The target was a Tox-MPTase3 domain-containing protein from an Elusimicrobiota bacterium.

Target sequence: MDGKKIPESCTCYHVRKRLETVNKYLAGYNQHQPLTQTDPTATTIAMTSCLWGINRPWTYNYPGFYTLDPDIQAGITIHENEHRQQCINMGQKRYMELQKEKEYVLEVPAYTKERDFLEGKLTEKCK

Starting binder sequence: ELLKDIPYIDSESLSEISEAIIEFIKKGGSKRSLLNYLKKDTSSLKSEEAHPIIAAVIKLFEFVLRNR

The two are predicted to dock like this:
């Protein structure tokens, strides 16, 4: 018996699926594993760059981002906004060092904020 | 003319990148040094994810340079 006990909206389904992914990635990062080890099939939905010399972040949303449910888009935006703040706070040089050598330092806070947002959406819209 | 699989860039990001490129050029930055930086910045991405971003930023650099 594989069916769901109760129907849920498409938004709730997508939020649950994204939350599963976020929790999986957090578990890997908490073990200091790079994302490529945790999920070799992961594709990039958005990225934030910390530009040279002026510590100016910018975010690029890949085309697949725009196909996502608005609540998933919002969670990913919150995630990328954490990276933008990290760029401003620590500067380009330190940001890039961590990105290469200890990406979990950058990603755990970002995924944590995304997770907290998604959990709030589940409570608000799915129960 | 060559194309361009230039990915979508939202208007806030476009503005931020353009301002950073203008400042980079004013400080004497070159296309080569920008390209090297972008390769490092995207080194954790798969090639098919990195190349469109690099191409977009380099095209923007060339546009800014020609309109100085």
């Amino acid at each position: 018996m594989d069916g769901k006990k109760i129907p849920e909206s498409c938004t709730c389904y997508h939020v649950r699926k994204r939350l599963e992914t976020v929790n999986k990635y957090l578990a890997g990062y908490n073990q200091h594993q790079p994302l490529t080890q945790t999920d070799p099939t992961a594709t990039t939905i958005a990225m934030t760059s910390c530009l040279w010399g002026i510590n100016r972040p910018w975010t690029y949303n890949y085309p697949g981002f725009y196909t996502l449910d608005p609540d998933i888009q919002a969670g990913i935006t919150i995630h990328e906004n954490e990276h933008r703040q990290q760029c401003i706070n620590m500067g380009q040089k330190r940001y890039m060092e961590l990105q290469k050598e200890k990406e979990y330092v950058l990603e755990v806070p970002a995924y944590t904020k995304e997770r907290d947002f998604l959990e709030g959406k589940l409570t608000e819209k799915c129960k | 003319e060559l194309l361009k699989d230039i990915p979508y860039i939202d208007s806030e990001s476009l503005s931020e990148i353009s301002e950073a490129i203008i400042e980079f050029i004013k400080k004497g930055g070159s296309k080569r040094s920008l390209l090297n930086y972008l390769k490092k910045d995207t080194s954790s991405l798969k090639s098919e994810e990195a190349h469109p971003i690099i191409a977009a930023v380099i095209k923007l650099f060339e546009f800014v340079l020609r309109n100085r």

All structures and effects on binding described here were computed by a structure prediction model, and are presumably plausible estimates rather than measurements.

The first variant, E19H in helix 1 of the binder, was predicted to be deleterious relative to the starting design, which remained the incumbent. E19 had formed a salt bridge with target R56, whereas the variant could not be placed reliably on the target. Histidine is mostly uncharged at neutral pH and was probably a poorer partner for the arginine.

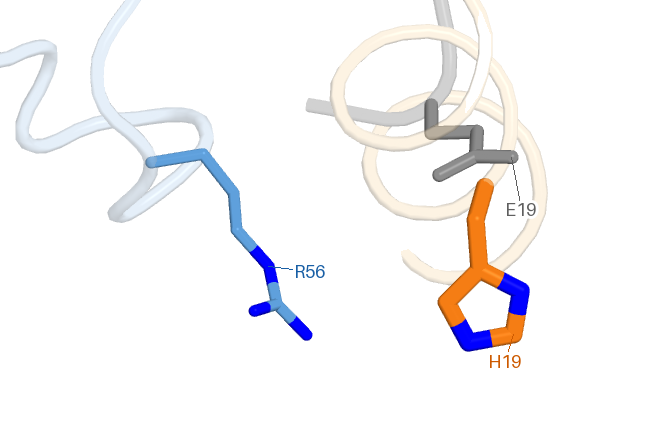
E19H beside target R56, with the old side chain in gray, the new one in orange and the target in blue. Here and below, any dashes link polar atoms that lie close in one sampled model; only those that persist from model to model count as bonds in the text.

D41N, in helix 2, was also predicted to be deleterious. The aspartate had rested against target S49 and hydrogen-bonded to it; with asparagine, the binding mode became uncertain. Because the two side chains are nearly the same size, the result suggested that the charge or the hydrogen-bond accepting ability of the carboxylate mattered.

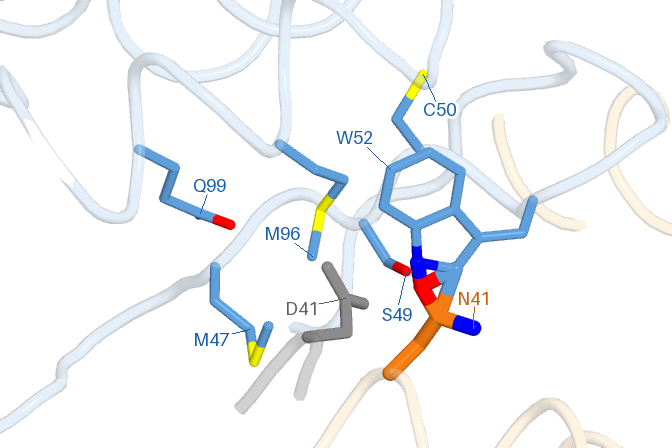
D41N with target S49, W52, M96 and Q99.

In the loop between helices 2 and 3, L45Y was predicted to be deleterious. L45 had lain against target T44, and no dependable arrangement emerged for the tyrosine. A larger, rigid ring with a polar tip may have fitted this spot less well than leucine.

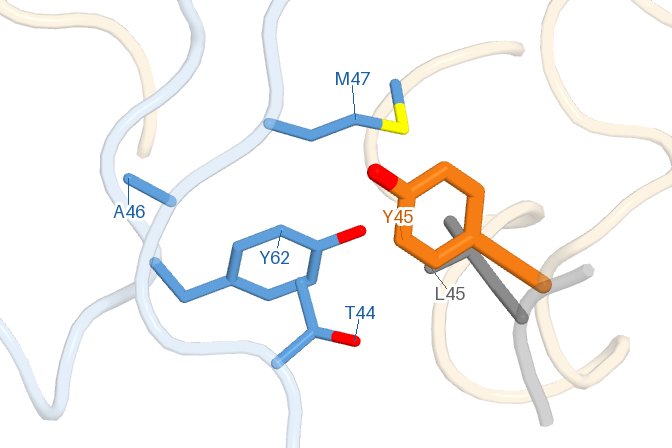
L45Y near target T44, A46, M47 and Y62.

The helix 3 mutation E49A had a deleterious predicted effect. E49 had hydrogen-bonded to the side chain and backbone of target T44, leaned on target T44 and Y62, and bonded to Y62 through its own backbone. The variant's contacts could not be established, but alanine cannot form side-chain hydrogen bonds, which plausibly accounted for the loss.

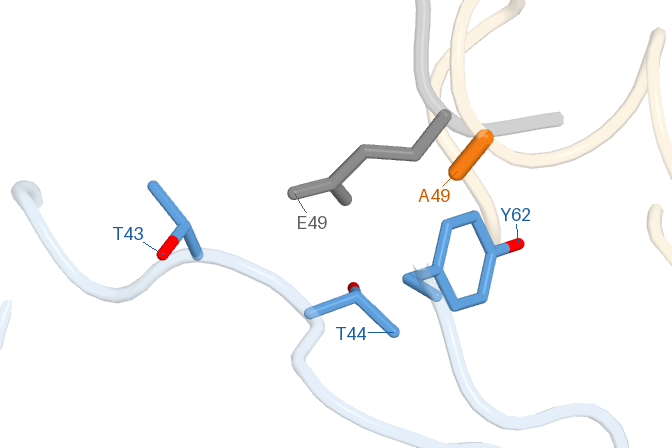
E49A with target T43, T44 and Y62.

A variant combining E16Q, K27N, D41Q and K46N was predicted to be deleterious, leaving the starting design in place. In helix 1, E16 had formed a salt bridge with target R84 and K27 had grazed target I54. D41 had engaged target S49, and loop residue K46 had only brushed target P40 and A42. Each mutation exchanged a charge for a neutral amide, and the resulting complex was poorly defined. The outcome agreed with D41N but could not be assigned to any one mutation.

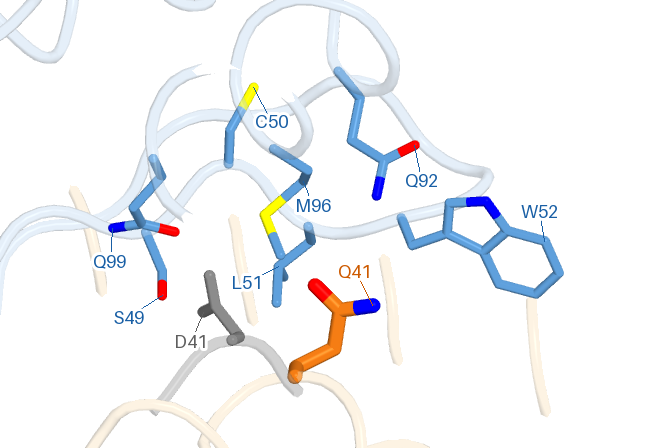
D41Q among target S49, W52, Q92 and M96.

Together, E12Q, E16Y, I17L and I53P were predicted to be beneficial, and all four entered the incumbent. In helix 1, Q12 came within marginal reach of target N81 and R84, where E12 had made no consistent contact. Y16 gave up the salt bridge with target R84 for a glancing contact with target R56, and L17 lay against target W58 as isoleucine had. In helix 3, P53 retained the isoleucine's contacts with target M47, W58, Y60 and Y62.

Elsewhere, binder Y8 gained contacts with target Y60 and P63 and a backbone-to-backbone hydrogen bond with target N61, while binder I9 and F24 no longer packed against target Y60 and W52, respectively. Proline rings often sit favorably against aromatic faces, so P53 may have suited its surroundings, although this variant did not separate the mutations' contributions.

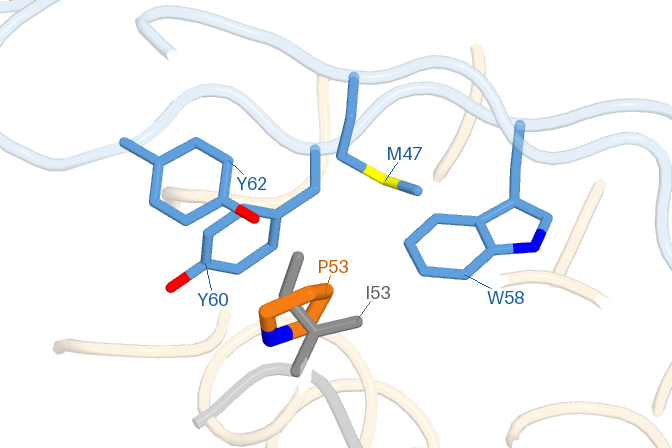
I53P with target M47, W58, Y60 and Y62.

Against this new incumbent, L17M was predicted to be strongly deleterious. L17 had contacted target W58, and the methionine variant had no well-defined position on the target. Both leucine and isoleucine had been accommodated here, suggesting that a compact, branched side chain suited the indole surface better than a longer, flexible one.

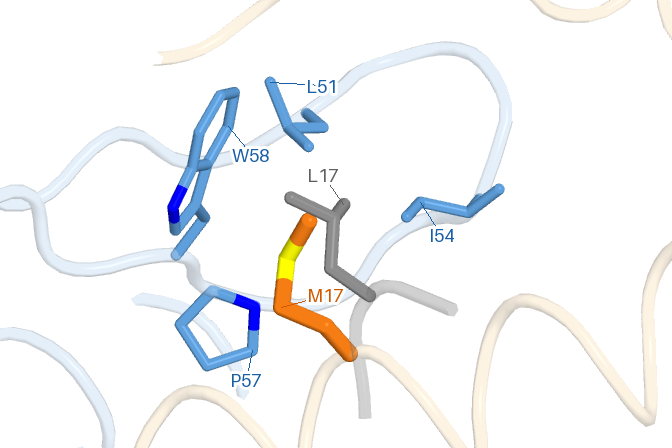
L17M near target L51, I54, P57 and W58.

S44W, in the loop after helix 2, was predicted to be beneficial and was carried forward. The serine had reached only target Q99. Tryptophan kept that contact and extended across target M47, T48, S49 and M96. Its broad ring probably helped by covering surface that serine was too small to reach, including methionine side chains, which pair well with aromatic groups.

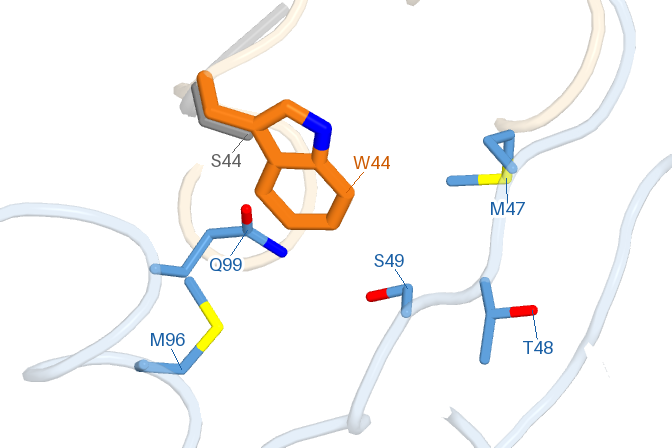
S44W with target M47, T48, S49, M96 and Q99.

Introduced into the incumbent carrying W44, D41P was predicted to be highly deleterious. In that design, D41 hydrogen-bonded to target S49 through its own backbone, and also to target Q92 and the backbone of target W52. No trustworthy complex was obtained with proline. It lacks both the carboxylate and a backbone amide hydrogen, so it may have disrupted these bonds and distorted helix 2.

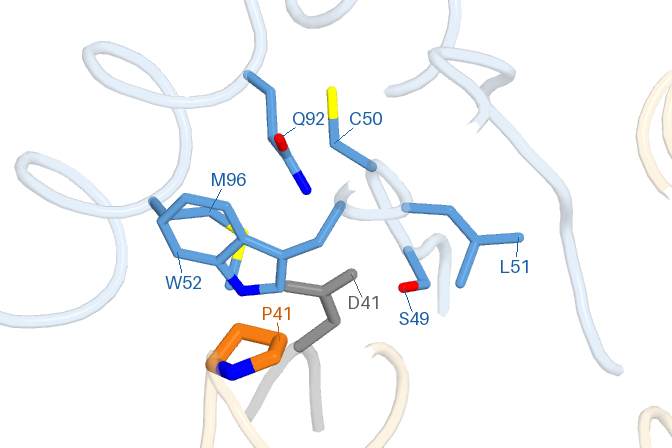
D41P near target S49, W52 and Q92.

The combination of S13I, E19Y, P53I and A56M was predicted to be strongly deleterious. S13 had touched target W58 and hydrogen-bonded to the backbone of target T59, while E19 had paired with target R56. In helix 3, P53 had occupied the target's aromatic patch and A56 had met target Y60. The variant's placement was unresolved. Every replacement was larger and two removed polar interactions, so crowding and lost bonds were both possible causes.

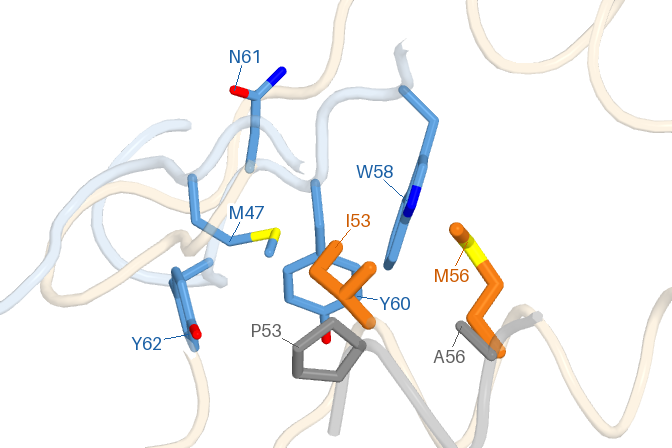
P53I and A56M, laid onto the earlier design's pose, with target M47, W58, Y60 and Y62.

L38Y, D41S, E49G and A56M, made together, were predicted to have a large deleterious effect. L38, in helix 2, had only skimmed target L51 and W58, and A56 had sat against target Y60. D41 had supplied hydrogen bonds to target S49, W52 and Q92, and E49 to target T44 and Y62. The new interface could not be modelled with confidence. Removing both carboxylates was a plausible cause, given D41N and E49A, but the added bulk could also have contributed.

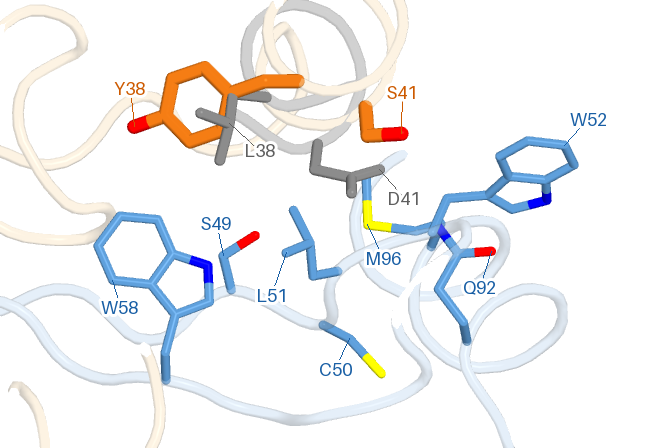
D41S and L38Y, superimposed on the earlier design's pose, with target S49, L51, W52, W58 and Q92.

D10L, in the loop before helix 1, was predicted to be severely deleterious. D10 had formed a salt bridge with target R84 and lain along target T59, to which it was hydrogen-bonded backbone to backbone. The leucine variant found no clear binding mode. Leucine could in principle keep the backbone bond, so the likelier problem was a nonpolar group replacing the arginine's charged partner.

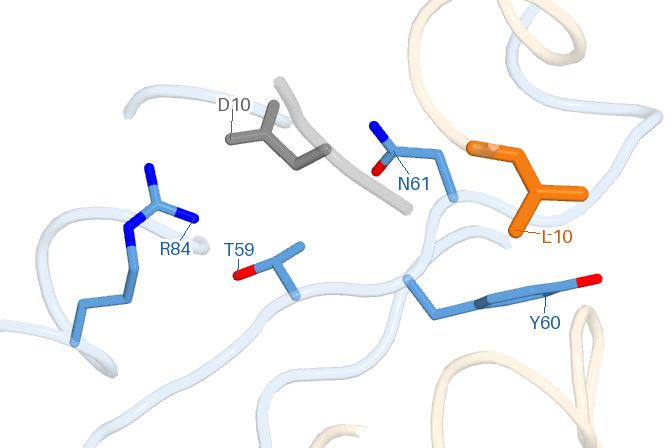
D10L, overlaid on the earlier design's pose, with target T59, Y60, N61 and R84.

On its own, P53L was predicted to be strongly deleterious. The proline had nestled among target M47, W58, Y60 and Y62, and with leucine the complex became uncertain. Isoleucine had reached the same residues in the starting design, so size alone was an unlikely explanation. The site seemed sensitive to side-chain shape, or perhaps to the backbone geometry that proline imposed.

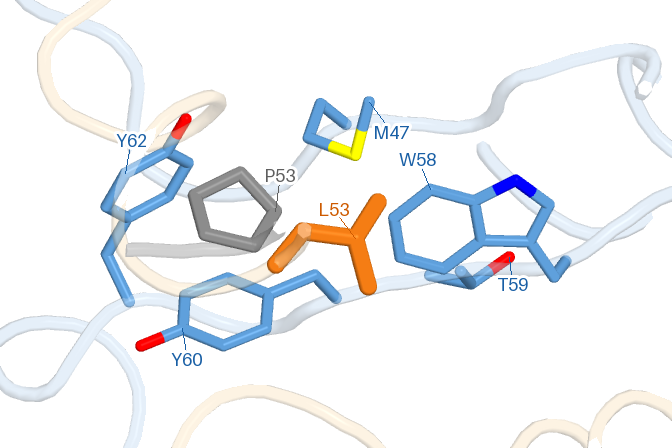
P53L, laid onto the earlier design's pose, among target M47, W58, Y60 and Y62.

For S13A in helix 1, the prediction was again strongly deleterious. S13 had sat against target W58 while hydrogen-bonding to the backbone of target T59; the alanine variant could not be positioned with any certainty. Alanine differs from serine only in lacking the hydroxyl, which pointed to that hydrogen bond as an important anchor on the target strand.

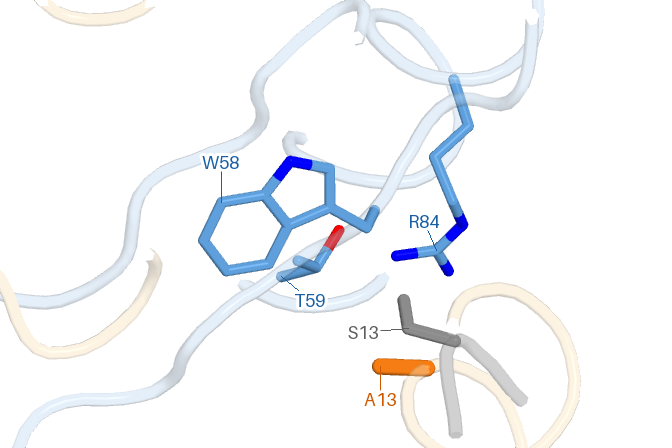
S13A, superimposed on the earlier design's pose, with target W58, T59 and R84.

The variant bearing L34F, D41S, W44S and P53V was predicted to be highly deleterious. F34, in helix 2, reached target L51, where L34 had had no stable partner. S41 hydrogen-bonded to target S49 but lacked the aspartate's bonds to target W52 and Q92, and S44 retained only target Q99 from the tryptophan's footprint. V53 contacted the same residues as proline. Binder E49 also gained packing against target Y62, while binder P52 lost contact with target Y60. The reduced interactions at binder positions 41 and 44 were consistent with earlier single mutations, though neither was isolated here.

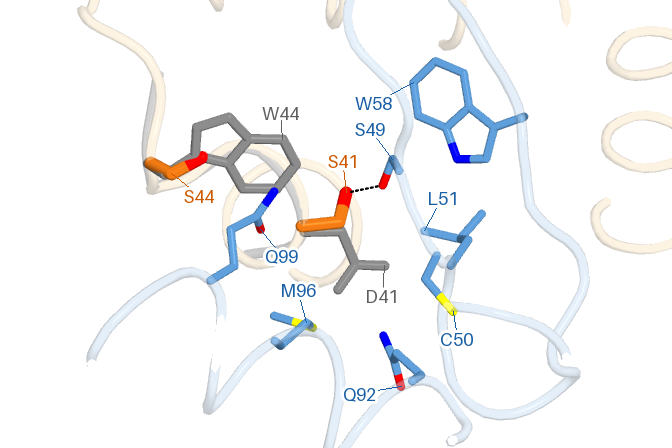
D41S and W44S with target S49, Q92, M96 and Q99.

I9Y, in the loop preceding helix 1, was predicted to be deleterious. I9 had made only faint contact with target T59 and Y60, whereas the tyrosine settled against target W58. Binder Y8 and E49 gained packing against target N61 and T44, respectively. However, binder D10 lost its backbone hydrogen bond and packing with target T59, and binder E19 lost its salt bridge with target R56. The larger ring may have shifted the loop, but these mixed changes did not clearly explain the outcome.

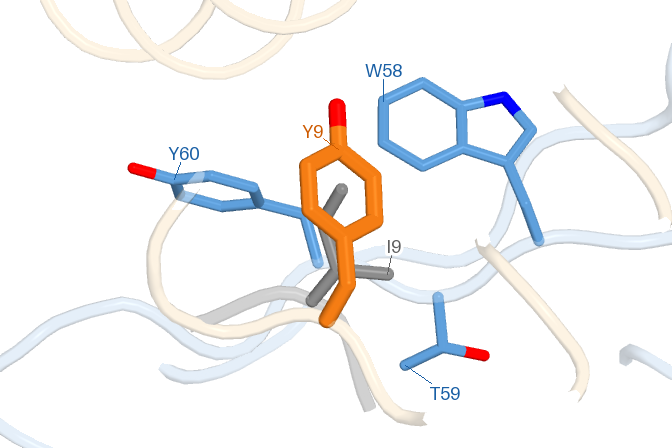
I9Y beside target W58, T59 and Y60.

In helix 2, D41Y was predicted to be strongly deleterious. The aspartate had hydrogen-bonded to target S49, W52 and Q92, and the tyrosine variant gave no reliable complex. A bulky, neutral ring was probably unable to stand in for a short carboxylate, in keeping with the earlier replacements at this position.

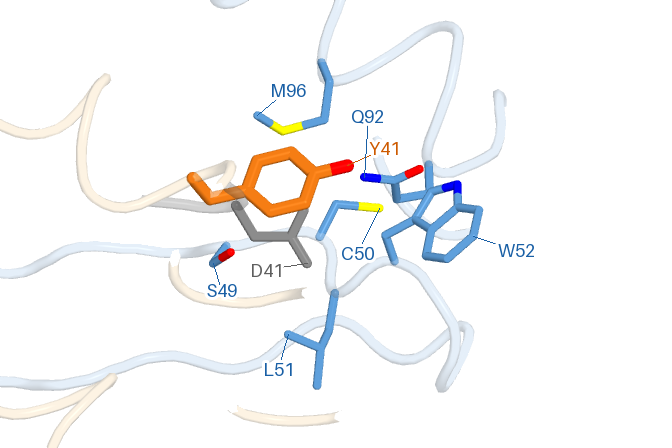
D41Y, overlaid on the earlier design's pose, with target S49, W52, Q92 and M96.

Y37M, also in helix 2, was predicted to be strongly beneficial, and the variant became the incumbent. Methionine lay against target W52, as tyrosine had. Binder I9 gained packing against target Y60, and binder L45 and E49 against target T44. As with I9Y, binder D10 released target T59 and binder E19 lost its salt bridge with target R56, so those losses were compatible with an improvement. A slimmer, flexible side chain may have adapted to W52 and let the binder seat better, although the local contacts did not account for the size of the gain.

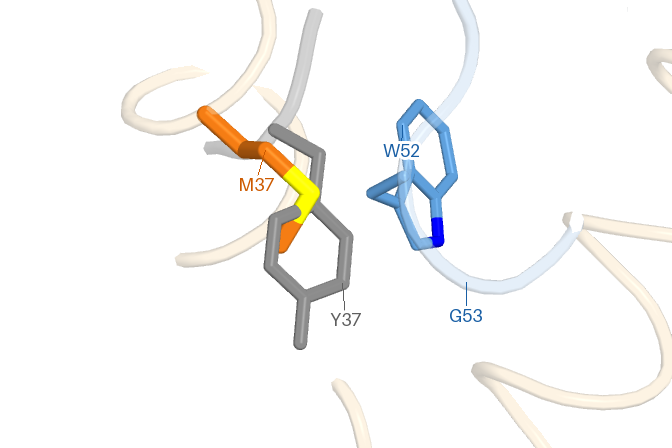
Y37M beside target W52 and G53.

The best design overall carried E12Q, E16Y, I17L, Y37M, S44W and I53P. It was predicted to be far better than the starting design, and its interface was modelled with confidence.

Final binder sequence: ELLKDIPYIDSQSLSYLSEAIIEFIKKGGSKRSLLNMLKKDTSWLKSEEAHPPIAAVIKLFEFVLRNR

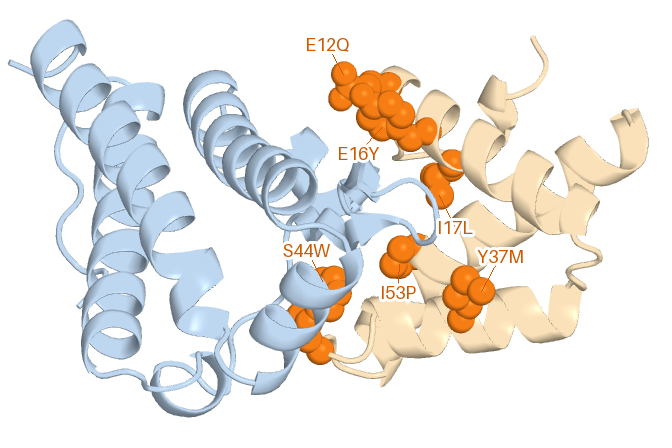
The whole final complex, with the target in pale blue, the binder in pale orange and the side chains that differ from the start as orange spheres.

The predictions favored a binder that covered the target's aromatic surface with closely fitting nonpolar side chains. On the binder, these were proline at 53 against target M47, W58, Y60 and Y62, leucine at 17 against target L51 and W58, and methionine rather than tyrosine at 37 against target W52. Binder I9, A56 and V57 added to the coverage of target W58 and Y60. Large rings had a place in the loops, where binder W44 spanned target M47 to S49, M96 and Q99, and binder Y8 lay against target Y60, P63 and Y66.

They also favored specific polar anchors on the binder: aspartate at 10 facing target R84, serine at 13 for the backbone of target T59, aspartate at 41 near target S49 and Q92, and glutamate at 49 for target T44. Glutamate was preferred to histidine at 19, although its salt bridge was absent from the final model. The predictions argued against removing these anchors, even by changes as small as D41N or S13A, against tyrosine at binder positions 9 and 45, and against treating hydrophobic residues as interchangeable at 17 and 53.